The surface covered by the binder lay on a Skp1-related protein from Caenorhabditis, where a short helix and the loop following it presented hydrophobic side chains and exposed backbone, and a neighbouring patch offered a mixture of aromatic and charged groups. The target sequence, which may represent one domain of the protein, was: MVVGQKKPLYRIRSCDGEVLVVEDWLIQKSKCFSLVFSYFKDSPQILQTTVSSYLLVKIIEWCYHHRHDEEDQEYRIITEWDADYLQANNAIIFHLVEAAFRLEIRGLVEVACRAVSIMIGRPFKEVRVMLRVEGIAAEHEELEEEEEEILPAMTAT

The starting design was a minibinder of 65 residues with the sequence: NKELKERIFDLYNEIARKGGDSIEGFLALRYVARTLHKKKKKGEEPTEEELRKHIEYLEKTLEEL

Co-folded model of the target and the binder:
Amino acid sequence: MVVGQKKPLYRIRSCDGEVLVVEDWLIQKSKCFSLVFSYFKDSPQILQTTVSSYLLVKIIEWCYHHRHDEEDQEYRIITEWDADYLQANNAIIFHLVEAAFRLEIRGLVEVACRAVSIMIGRPFKEVRVMLRVEGIAAEHEELEEEEEEILPAMTAT
Amino acid sequence: NKELKERIFDLYNEIARKGGDSIEGFLALRYVARTLHKKKKKGEEPTEEELRKHIEYLEKTLEEL
């Protein structure tokens, strides 16, 4: 019938139970989504998230705008669009940072942390510690840490 | 091994649903996902023993939520 592209579609569920059908550009922005869907590619399953549908919509907006960014792009400078986006969502910025961190959307975490750094007058690295988002890094930085197989929860037993 | 992988996915989803803001739940999910990714990146499949260890870890995490 149609000589067209078959775009892969993915299903995620918000913590409030809403199922969203999303495209590859969102999956590629999230290390969490890309790892899980890559591993379970053969099963048409819905991936449960810890993120509300409200926050997911905000995150999708950011990811769509940045869908053409390079995978290893640096986010050291807050663009005008990002500044407007963060200002519009200022009332929920800490929730937004936490959600982006949980989904491992590095660019959003970095841009939002820089905005928070400016807002409260604290260094970027200190803000990342305060918000407990230190564990998100670019692909090449993750490779440098592969030799450290640390089990954060299992060592407590 | 397909059955064990499906069990891991089910536990992943249950921890995500039940754990909410739990840092321990989040770290467990991230650890398992990244560990499996490293195996796939190397072109390796996890052994049954490795999959069962992940299942045990996730089950313990879920119990403590």
């Amino acid at each position: 019938m149609v000589v067209g592209q078959k775009k892969p579609l993915y299903r995620i569920r918000s913590c409030d139970g809403e199922v969203l059908v999303v495209e590859d550009w969102l999956i590629q922005k999230s290390k969490c989504f890309s790892l899980v869907f890559s591993y379970f590619k053969d099963s048409p399953q819905i991936l449960q998230t810890t993120v509300s549908s409200y926050l997911l919509v905000k995150i999708i907006e950011w990811c769509y705008h940045h869908r053409h960014d390079e995978e290893d792009q640096e986010y050291r400078i807050i663009t005008e669009w990002d500044a407007d986006y963060l200002q519009a969502n200022n009332a929920i910025i800490f929730h937004l940072v936490e959600a982006a961190f949980r989904l491992e959307i590095r660019g959003l975490v970095e841009v939002a942390c820089r905005a928070v750094s400016i807002m409260i007058g604290r260094p970027f690295k200190e803000v990342r510690v305060m918000l407990r988002v230190e564990g998100i890094a670019a692909e090449h930085e993750e490779l440098e840490e592969e030799e450290e197989e640390i089990l954060p929860a299992m060592t407590a037993t | 091994n397909k059955e064990l992988k499906e069990r891991i996915f089910d536990l992943y989803n249950e921890i995500a649903r039940k754990g909410g803001d739990s840092i321990e739940g989040f770290l467990a999910l991230r650890y398992v996902a990244r560990t499996l990714h490293k195996k796939k990146k190397k072109g390796e499949e996890p052994t049954e023993e490795e999959l069962r260890k992940h299942i045990e870890y996730l089950e313990k995490t879920l119990e403590e939520l």

The binder's first helix lay against target residues V36, Y39, F40 and Q45 to Q48, and the loop after it reached target R102. Its second helix ran from target F101, R102 and E104 back towards L35, S38 and Y39. All structures and outcomes described here came from computation, and no affinity was measured. Each design was made by mutating the binder in the best design so far, and was then compared with that parent.

The first design carried G20→P in the loop between the binder's first two helices, where the glycine had formed a backbone hydrogen bond to target R102. The mutation was predicted to be very helpful. Proline kept that bond and added packing against target T50, while binder D21 no longer sat close to the like charge of target E98. The ring probably stiffened the loop in a suitable shape, besides supplying a small nonpolar surface. This became the best design so far, and P20 was carried forward.

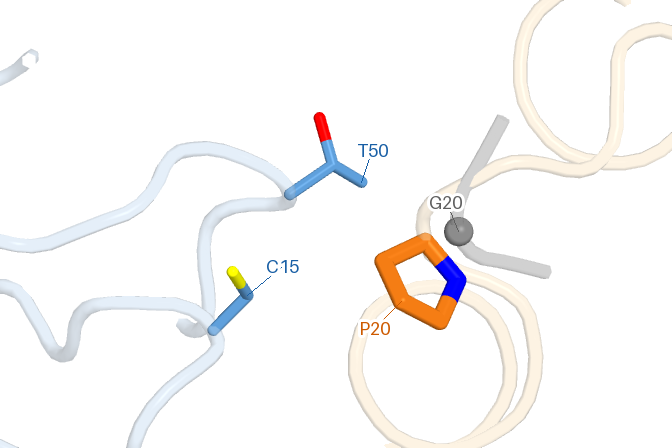
G20→P is shown with the old side chain in gray, the new one in orange, and target residues C15 and T50 in blue. Dashes in these pictures mark polar contacts in a single prediction; the text goes by what most predictions agree on, which may be fewer bonds.

In the second helix, K38→H replaced a lysine that had no persistent contact with the target. This change was predicted to be harmful and was not kept. Histidine likewise found no lasting partner, and binder K40 lost a hydrogen bond to target S38. The direct contacts gave no clear explanation, although position 38 lay near the acidic target stretch E145 to E147, which may have attracted lysine more than a largely neutral histidine.

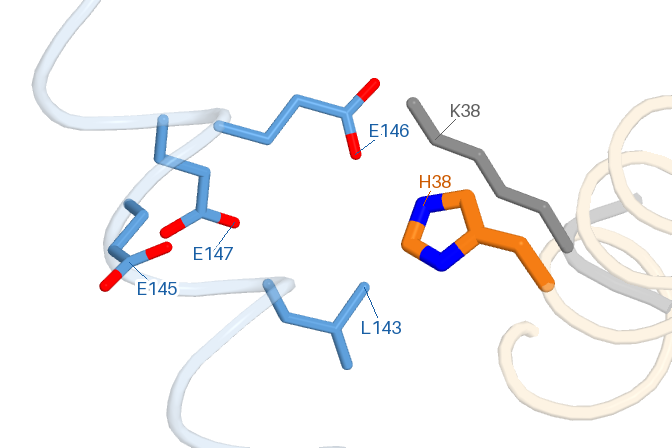
K38→H is shown with target residues L143, E145, E146 and E147.

The design R30→S/K38→E reversed the charge at the same position and also shortened an arginine that had rested against target E104. Together, the mutations were predicted to be strongly harmful. The binder could no longer be placed on the target with confidence. Removing two positive charges and adding a negative one plausibly made the second helix a poor match for its acidic surroundings, but the share of each mutation could not be separated.

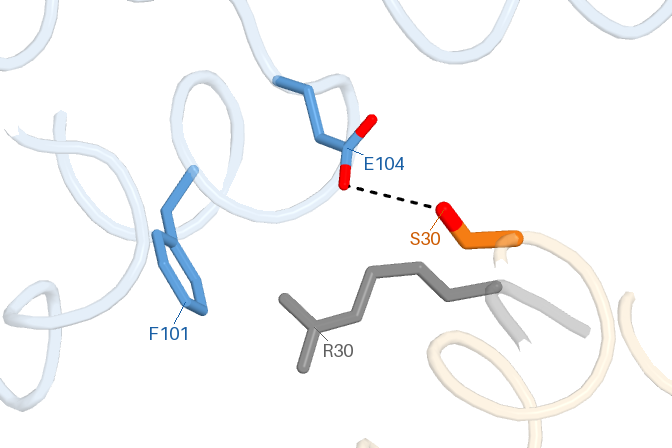
R30→S is shown with target residues F101 and E104.

F9→W enlarged an aromatic residue of the first helix that had been seated among target V36, F40, Q45 and L47. The prediction was of a very harmful change, and no reliable arrangement of the complex emerged. Since tryptophan is also aromatic and largely hydrophobic, the likely difficulty was shape: its fused rings may have been too broad for the space that phenylalanine occupied.

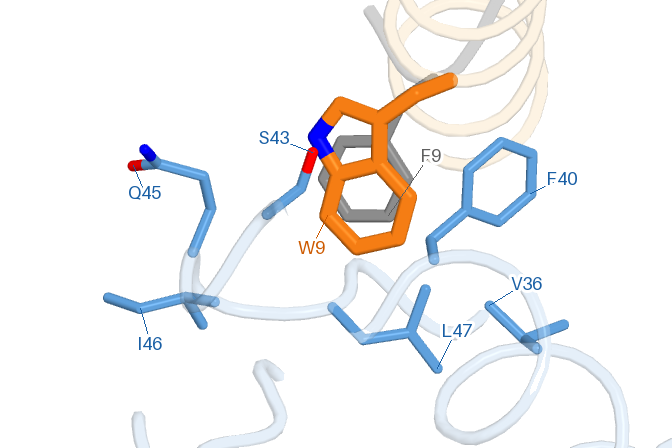
F9→W is shown among target residues V36, F40, S43, Q45, I46 and L47.

With K38→V, the lysine that lacked a regular target partner gave way to a short, branched residue. Valine was predicted to be highly harmful. It made no lasting contact either, but the binder shifted on the target, and binder K40 lost its hydrogen bond to the backbone of target S38. Loss of positive charge could again have contributed, perhaps compounded by the poor fit of a β-branched side chain within a helix.

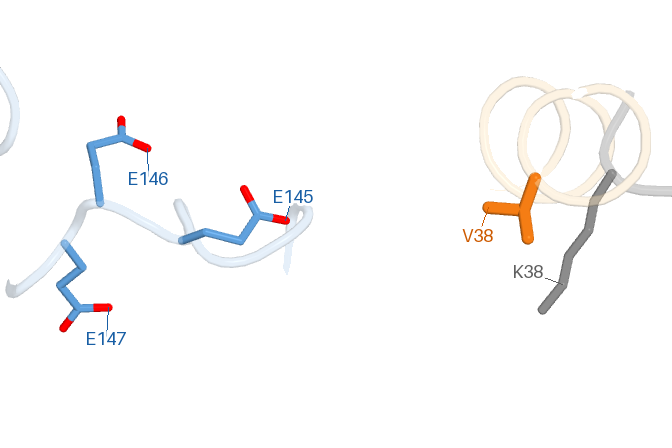
K38→V is shown with target residues E145, E146 and E147.

Both contacting helices were altered in F9→H/L36→F. Binder F9 had occupied the largely hydrophobic site around target V36, F40 and L47, and binder L36 had leaned on target Y39. The pair was predicted to be very harmful, leaving the binding geometry uncertain. A smaller, more polar ring at position 9 may have served that site poorly, and a bulkier residue at position 36 may have crowded the tyrosine. Either could have been responsible.

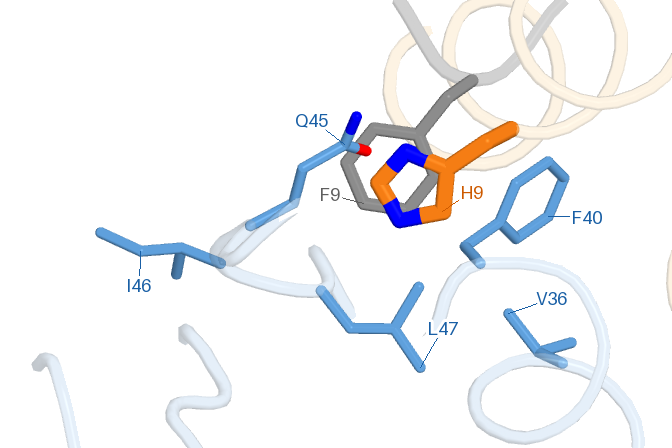
F9→H is shown with target residues V36, F40, Q45, I46 and L47.

K5→F/R34→M exchanged two basic residues for hydrophobic ones. In the first helix, K5 had lain against target Y39 and F40, while in the second, R34 had formed a salt bridge with target E104. This combination was predicted to do great harm, and its contacts could not be modelled reliably. Methionine cannot form a salt bridge, and a rigid phenyl ring may have fitted less readily than a flexible lysine, though this design alone did not distinguish the two effects.

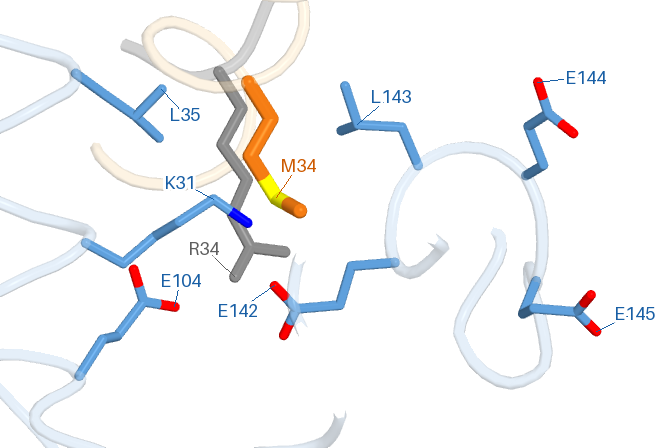
R34→M is shown with target residues including K31, L35, E104 and E142.

In N13→L/L36→I, the first mutation removed an asparagine that had hydrogen bonded to the backbone of target I46 and Q48 and had also packed against Q48. The second reshaped the leucine beside target Y39. The result was predicted to be severely harmful, with no dependable placement of the binder. Leucine has no polar side-chain group to offer an exposed backbone, which suggested one cause, but the branching of isoleucine at position 36 could also have mattered.

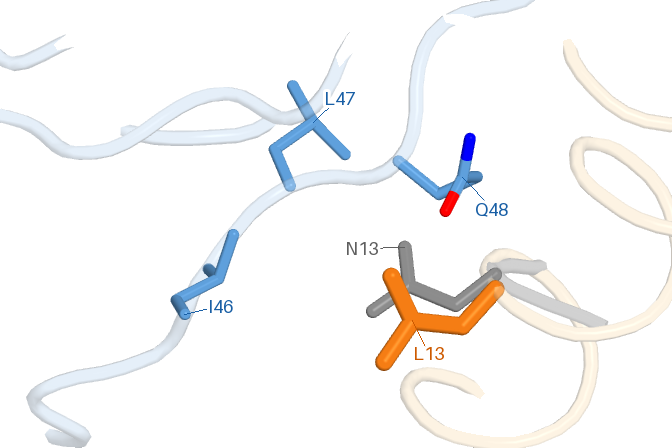
N13→L is shown near target I46, L47 and Q48, with the variant superimposed on the pose of the earlier design.

K38→R placed a different basic residue at position 38, where lysine had stayed out of steady contact with the target. The exchange was predicted to be harmless but to bring no real gain, so the lysine was retained. Arginine formed a salt bridge with target E149, and binder Y31 came to rest against the same glutamate. These additional contacts evidently counted for little. Taken with histidine and valine, the result suggested that a long, positive, helix-compatible side chain mattered more here than any particular pairing.

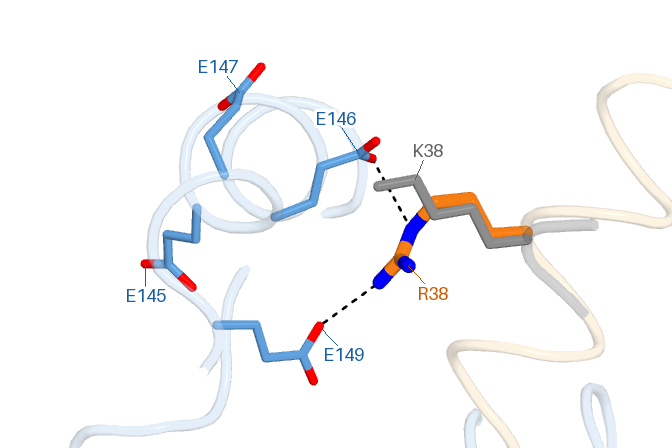
K38→R is shown with target residues E145, E146, E147 and E149.

The design F9→H/A16→L changed two residues of the first helix, the phenylalanine lodged by target V36, F40, Q45 and L47 and an alanine that had touched target Q48. It was predicted to be strongly harmful, and the complex had no well-defined structure. Histidine at position 9 had now appeared in two unfavourable designs, making it a reasonable suspect, although crowding of the target loop by the new leucine could not be excluded.

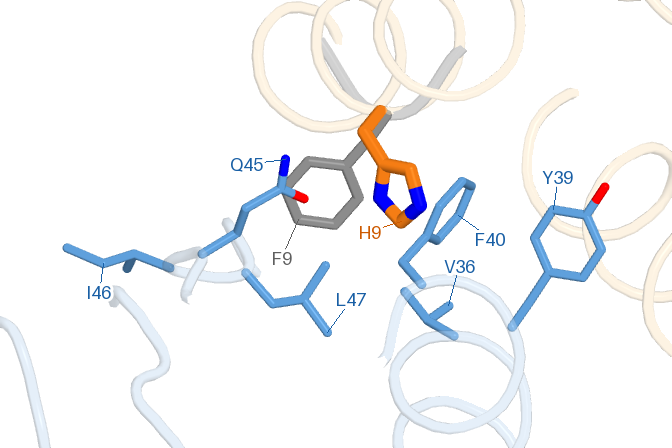
F9→H is shown with target V36, Y39, F40, Q45, I46 and L47, after overlaying the variant on the earlier design's pose.

L36→R introduced a charge where the binder's leucine had packed against the ring of target Y39. On its own, this mutation was predicted to be very harmful. No trustworthy bound arrangement was obtained. The position probably called for a compact nonpolar surface, whereas arginine would have brought a longer chain and a charged group that is costly to shield from water.

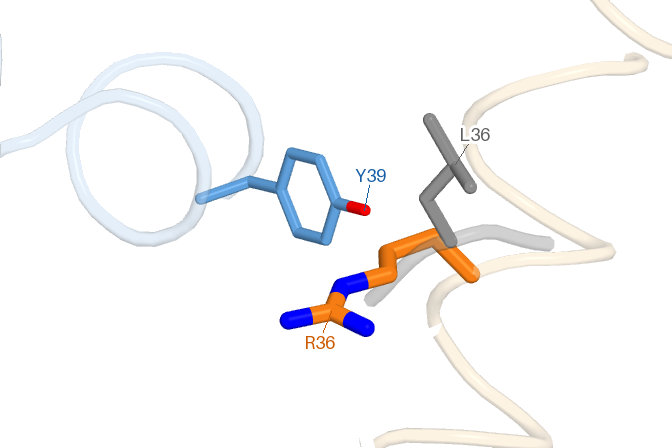
L36→R is shown beside target Y39, with the variant placed in the earlier design's pose.

In the binder loop, D21→L replaced an aspartate that, in the best design so far, formed a salt bridge with target R102. The substitution was predicted to be harmful. Leucine only grazed the arginine, so a charge pair had been given up without useful packing in return. A hydrophobic side chain seemed ill suited to this polar edge of the interface.

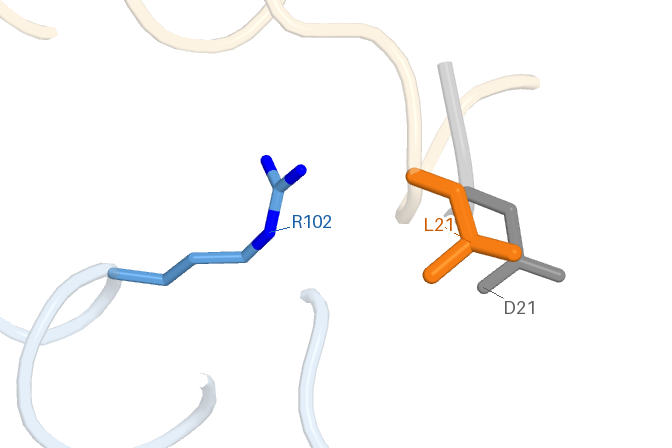
D21→L is shown with target residue R102.

R34→M was then made alone, removing the arginine that had paired with target E104. It was predicted to be highly harmful. Methionine made only glancing contact with the glutamate, and the binder moved on the target, which suggested that the salt bridge had helped to hold the second helix in position. This mutation could therefore have accounted for much of the harm in K5→F/R34→M, although the effect of K5→F remained unknown.

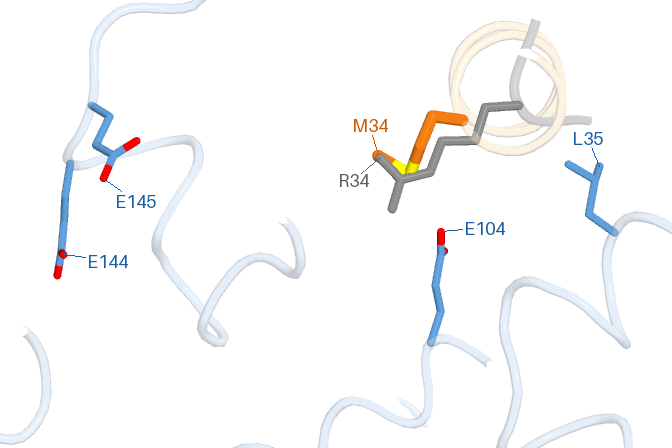
R34→M is shown with target residues L35, E104, E144 and E145.

E6→Q/A16→N placed two amide side chains on the first helix, where E6 had only brushed target S43 and A16 had packed against target Q48. The pair was predicted to be very helpful. Binder Q6 hydrogen bonded to target Q45, while N16 bonded to the backbone of target Q48 and packed against Q48 and T50. Elsewhere, binder D21 exchanged its salt bridge with target R102 for a backbone hydrogen bond, and binder K40 lost a hydrogen bond to target S38, so neither lost interaction appeared essential. The gain probably came from fuller hydrogen bonding along the target loop, though it could not be assigned to one mutation. Both joined P20 in the best design so far.

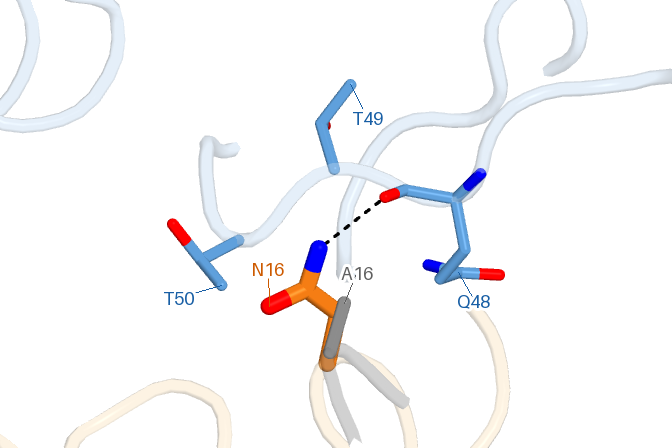
A16→N is shown with target residues Q48, T49 and T50.

On this background, F9→S removed the ring that now contacted target V36, F40, Q45, I46 and L47. Serine was predicted to be severely harmful, and the binder's position became uncertain. A small polar residue presumably left the hydrophobic site unfilled. Together with the tryptophan and histidine designs, this pointed to a preference for both the size and the nonpolar character of phenylalanine.

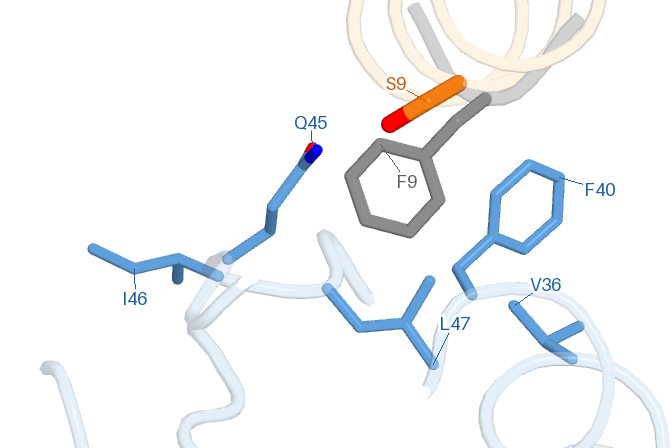
F9→S is shown with target V36, F40, Q45, I46 and L47, the variant being aligned to the earlier design's pose.

G19→A/D21→Y altered the loop on either side of P20. Binder G19 had made no sustained target contact, and D21 had formed a backbone hydrogen bond to target R102. The prediction for the pair was strongly harmful. Alanine gained no steady contact, while tyrosine scarcely reached R102 and the hydrogen bond was gone. The loop may have needed a backbone conformation available to glycine, or it may have tolerated a bulky residue at position 21 poorly, as the earlier leucine had suggested.

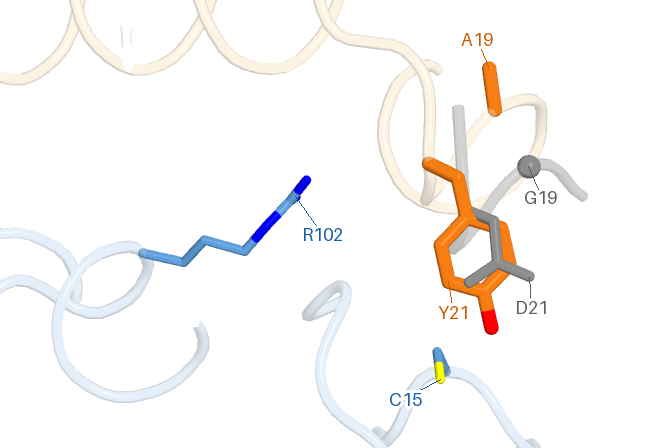
G19→A and D21→Y are shown with target residues C15 and R102.

The design A33→I/K40→Q modified the second helix. Binder A33 had made only marginal contact with target L35 and V36, whereas K40 had hydrogen bonded to the backbone of target S38 and lain against Y39. These mutations were predicted to be helpful, and both were kept. Isoleucine packed against L35 and V36, and glutamine preserved the contact with Y39 without the hydrogen bond. Better filling of the hydrophobic space at position 33 was a plausible explanation, but neither mutation was examined alone.

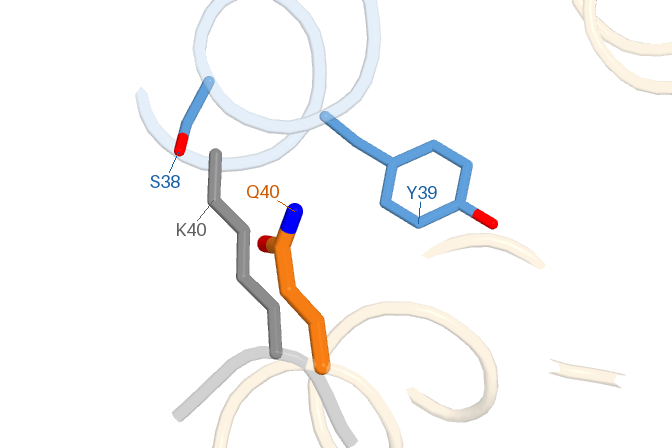
K40→Q is shown with target residues S38 and Y39.

The best design overall thus carried E6→Q/A16→N/G20→P/A33→I/K40→Q. It was predicted to be far better than the starting design, and its interface was modelled with confidence. Its sequence was: NKELKQRIFDLYNEINRKGPDSIEGFLALRYVIRTLHKKQKKGEEPTEEELRKHIEYLEKTLEEL

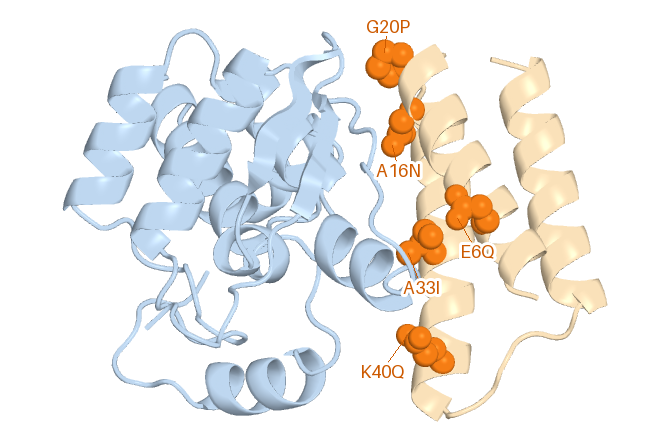
The whole final complex is shown with the target in pale blue, the binder in pale orange, and the side chains that differ from the start as orange spheres.

Overall, the predictions favoured a binder with a closely fitted hydrophobic centre and polar contacts around it. At the centre, they favoured phenylalanine at binder position 9 against target V36, F40 and L47, and leucine at position 36 against target Y39. Isoleucine at position 33, covering target L35 and V36, was favoured in combination with glutamine at position 40. Along the target loop from Q45 to T50, the preferred designs offered amide side chains at binder positions 6, 13 and 16, the latter two bonding to exposed backbone, although the evidence for each came from paired mutations. Proline at position 20 suited the binder loop beside target T50 and R102. On the second helix, the predictions favoured arginine at position 34 opposite target E104 and a long basic residue at position 38, with less direct support for arginine at position 30.

The changes to avoid, on the same predicted basis, were a larger or more polar residue at binder position 9, arginine at position 36, a bulky hydrophobic residue in place of D21, and the loss of positive charge at position 34 or 38, even where that charge had no steady partner on the target.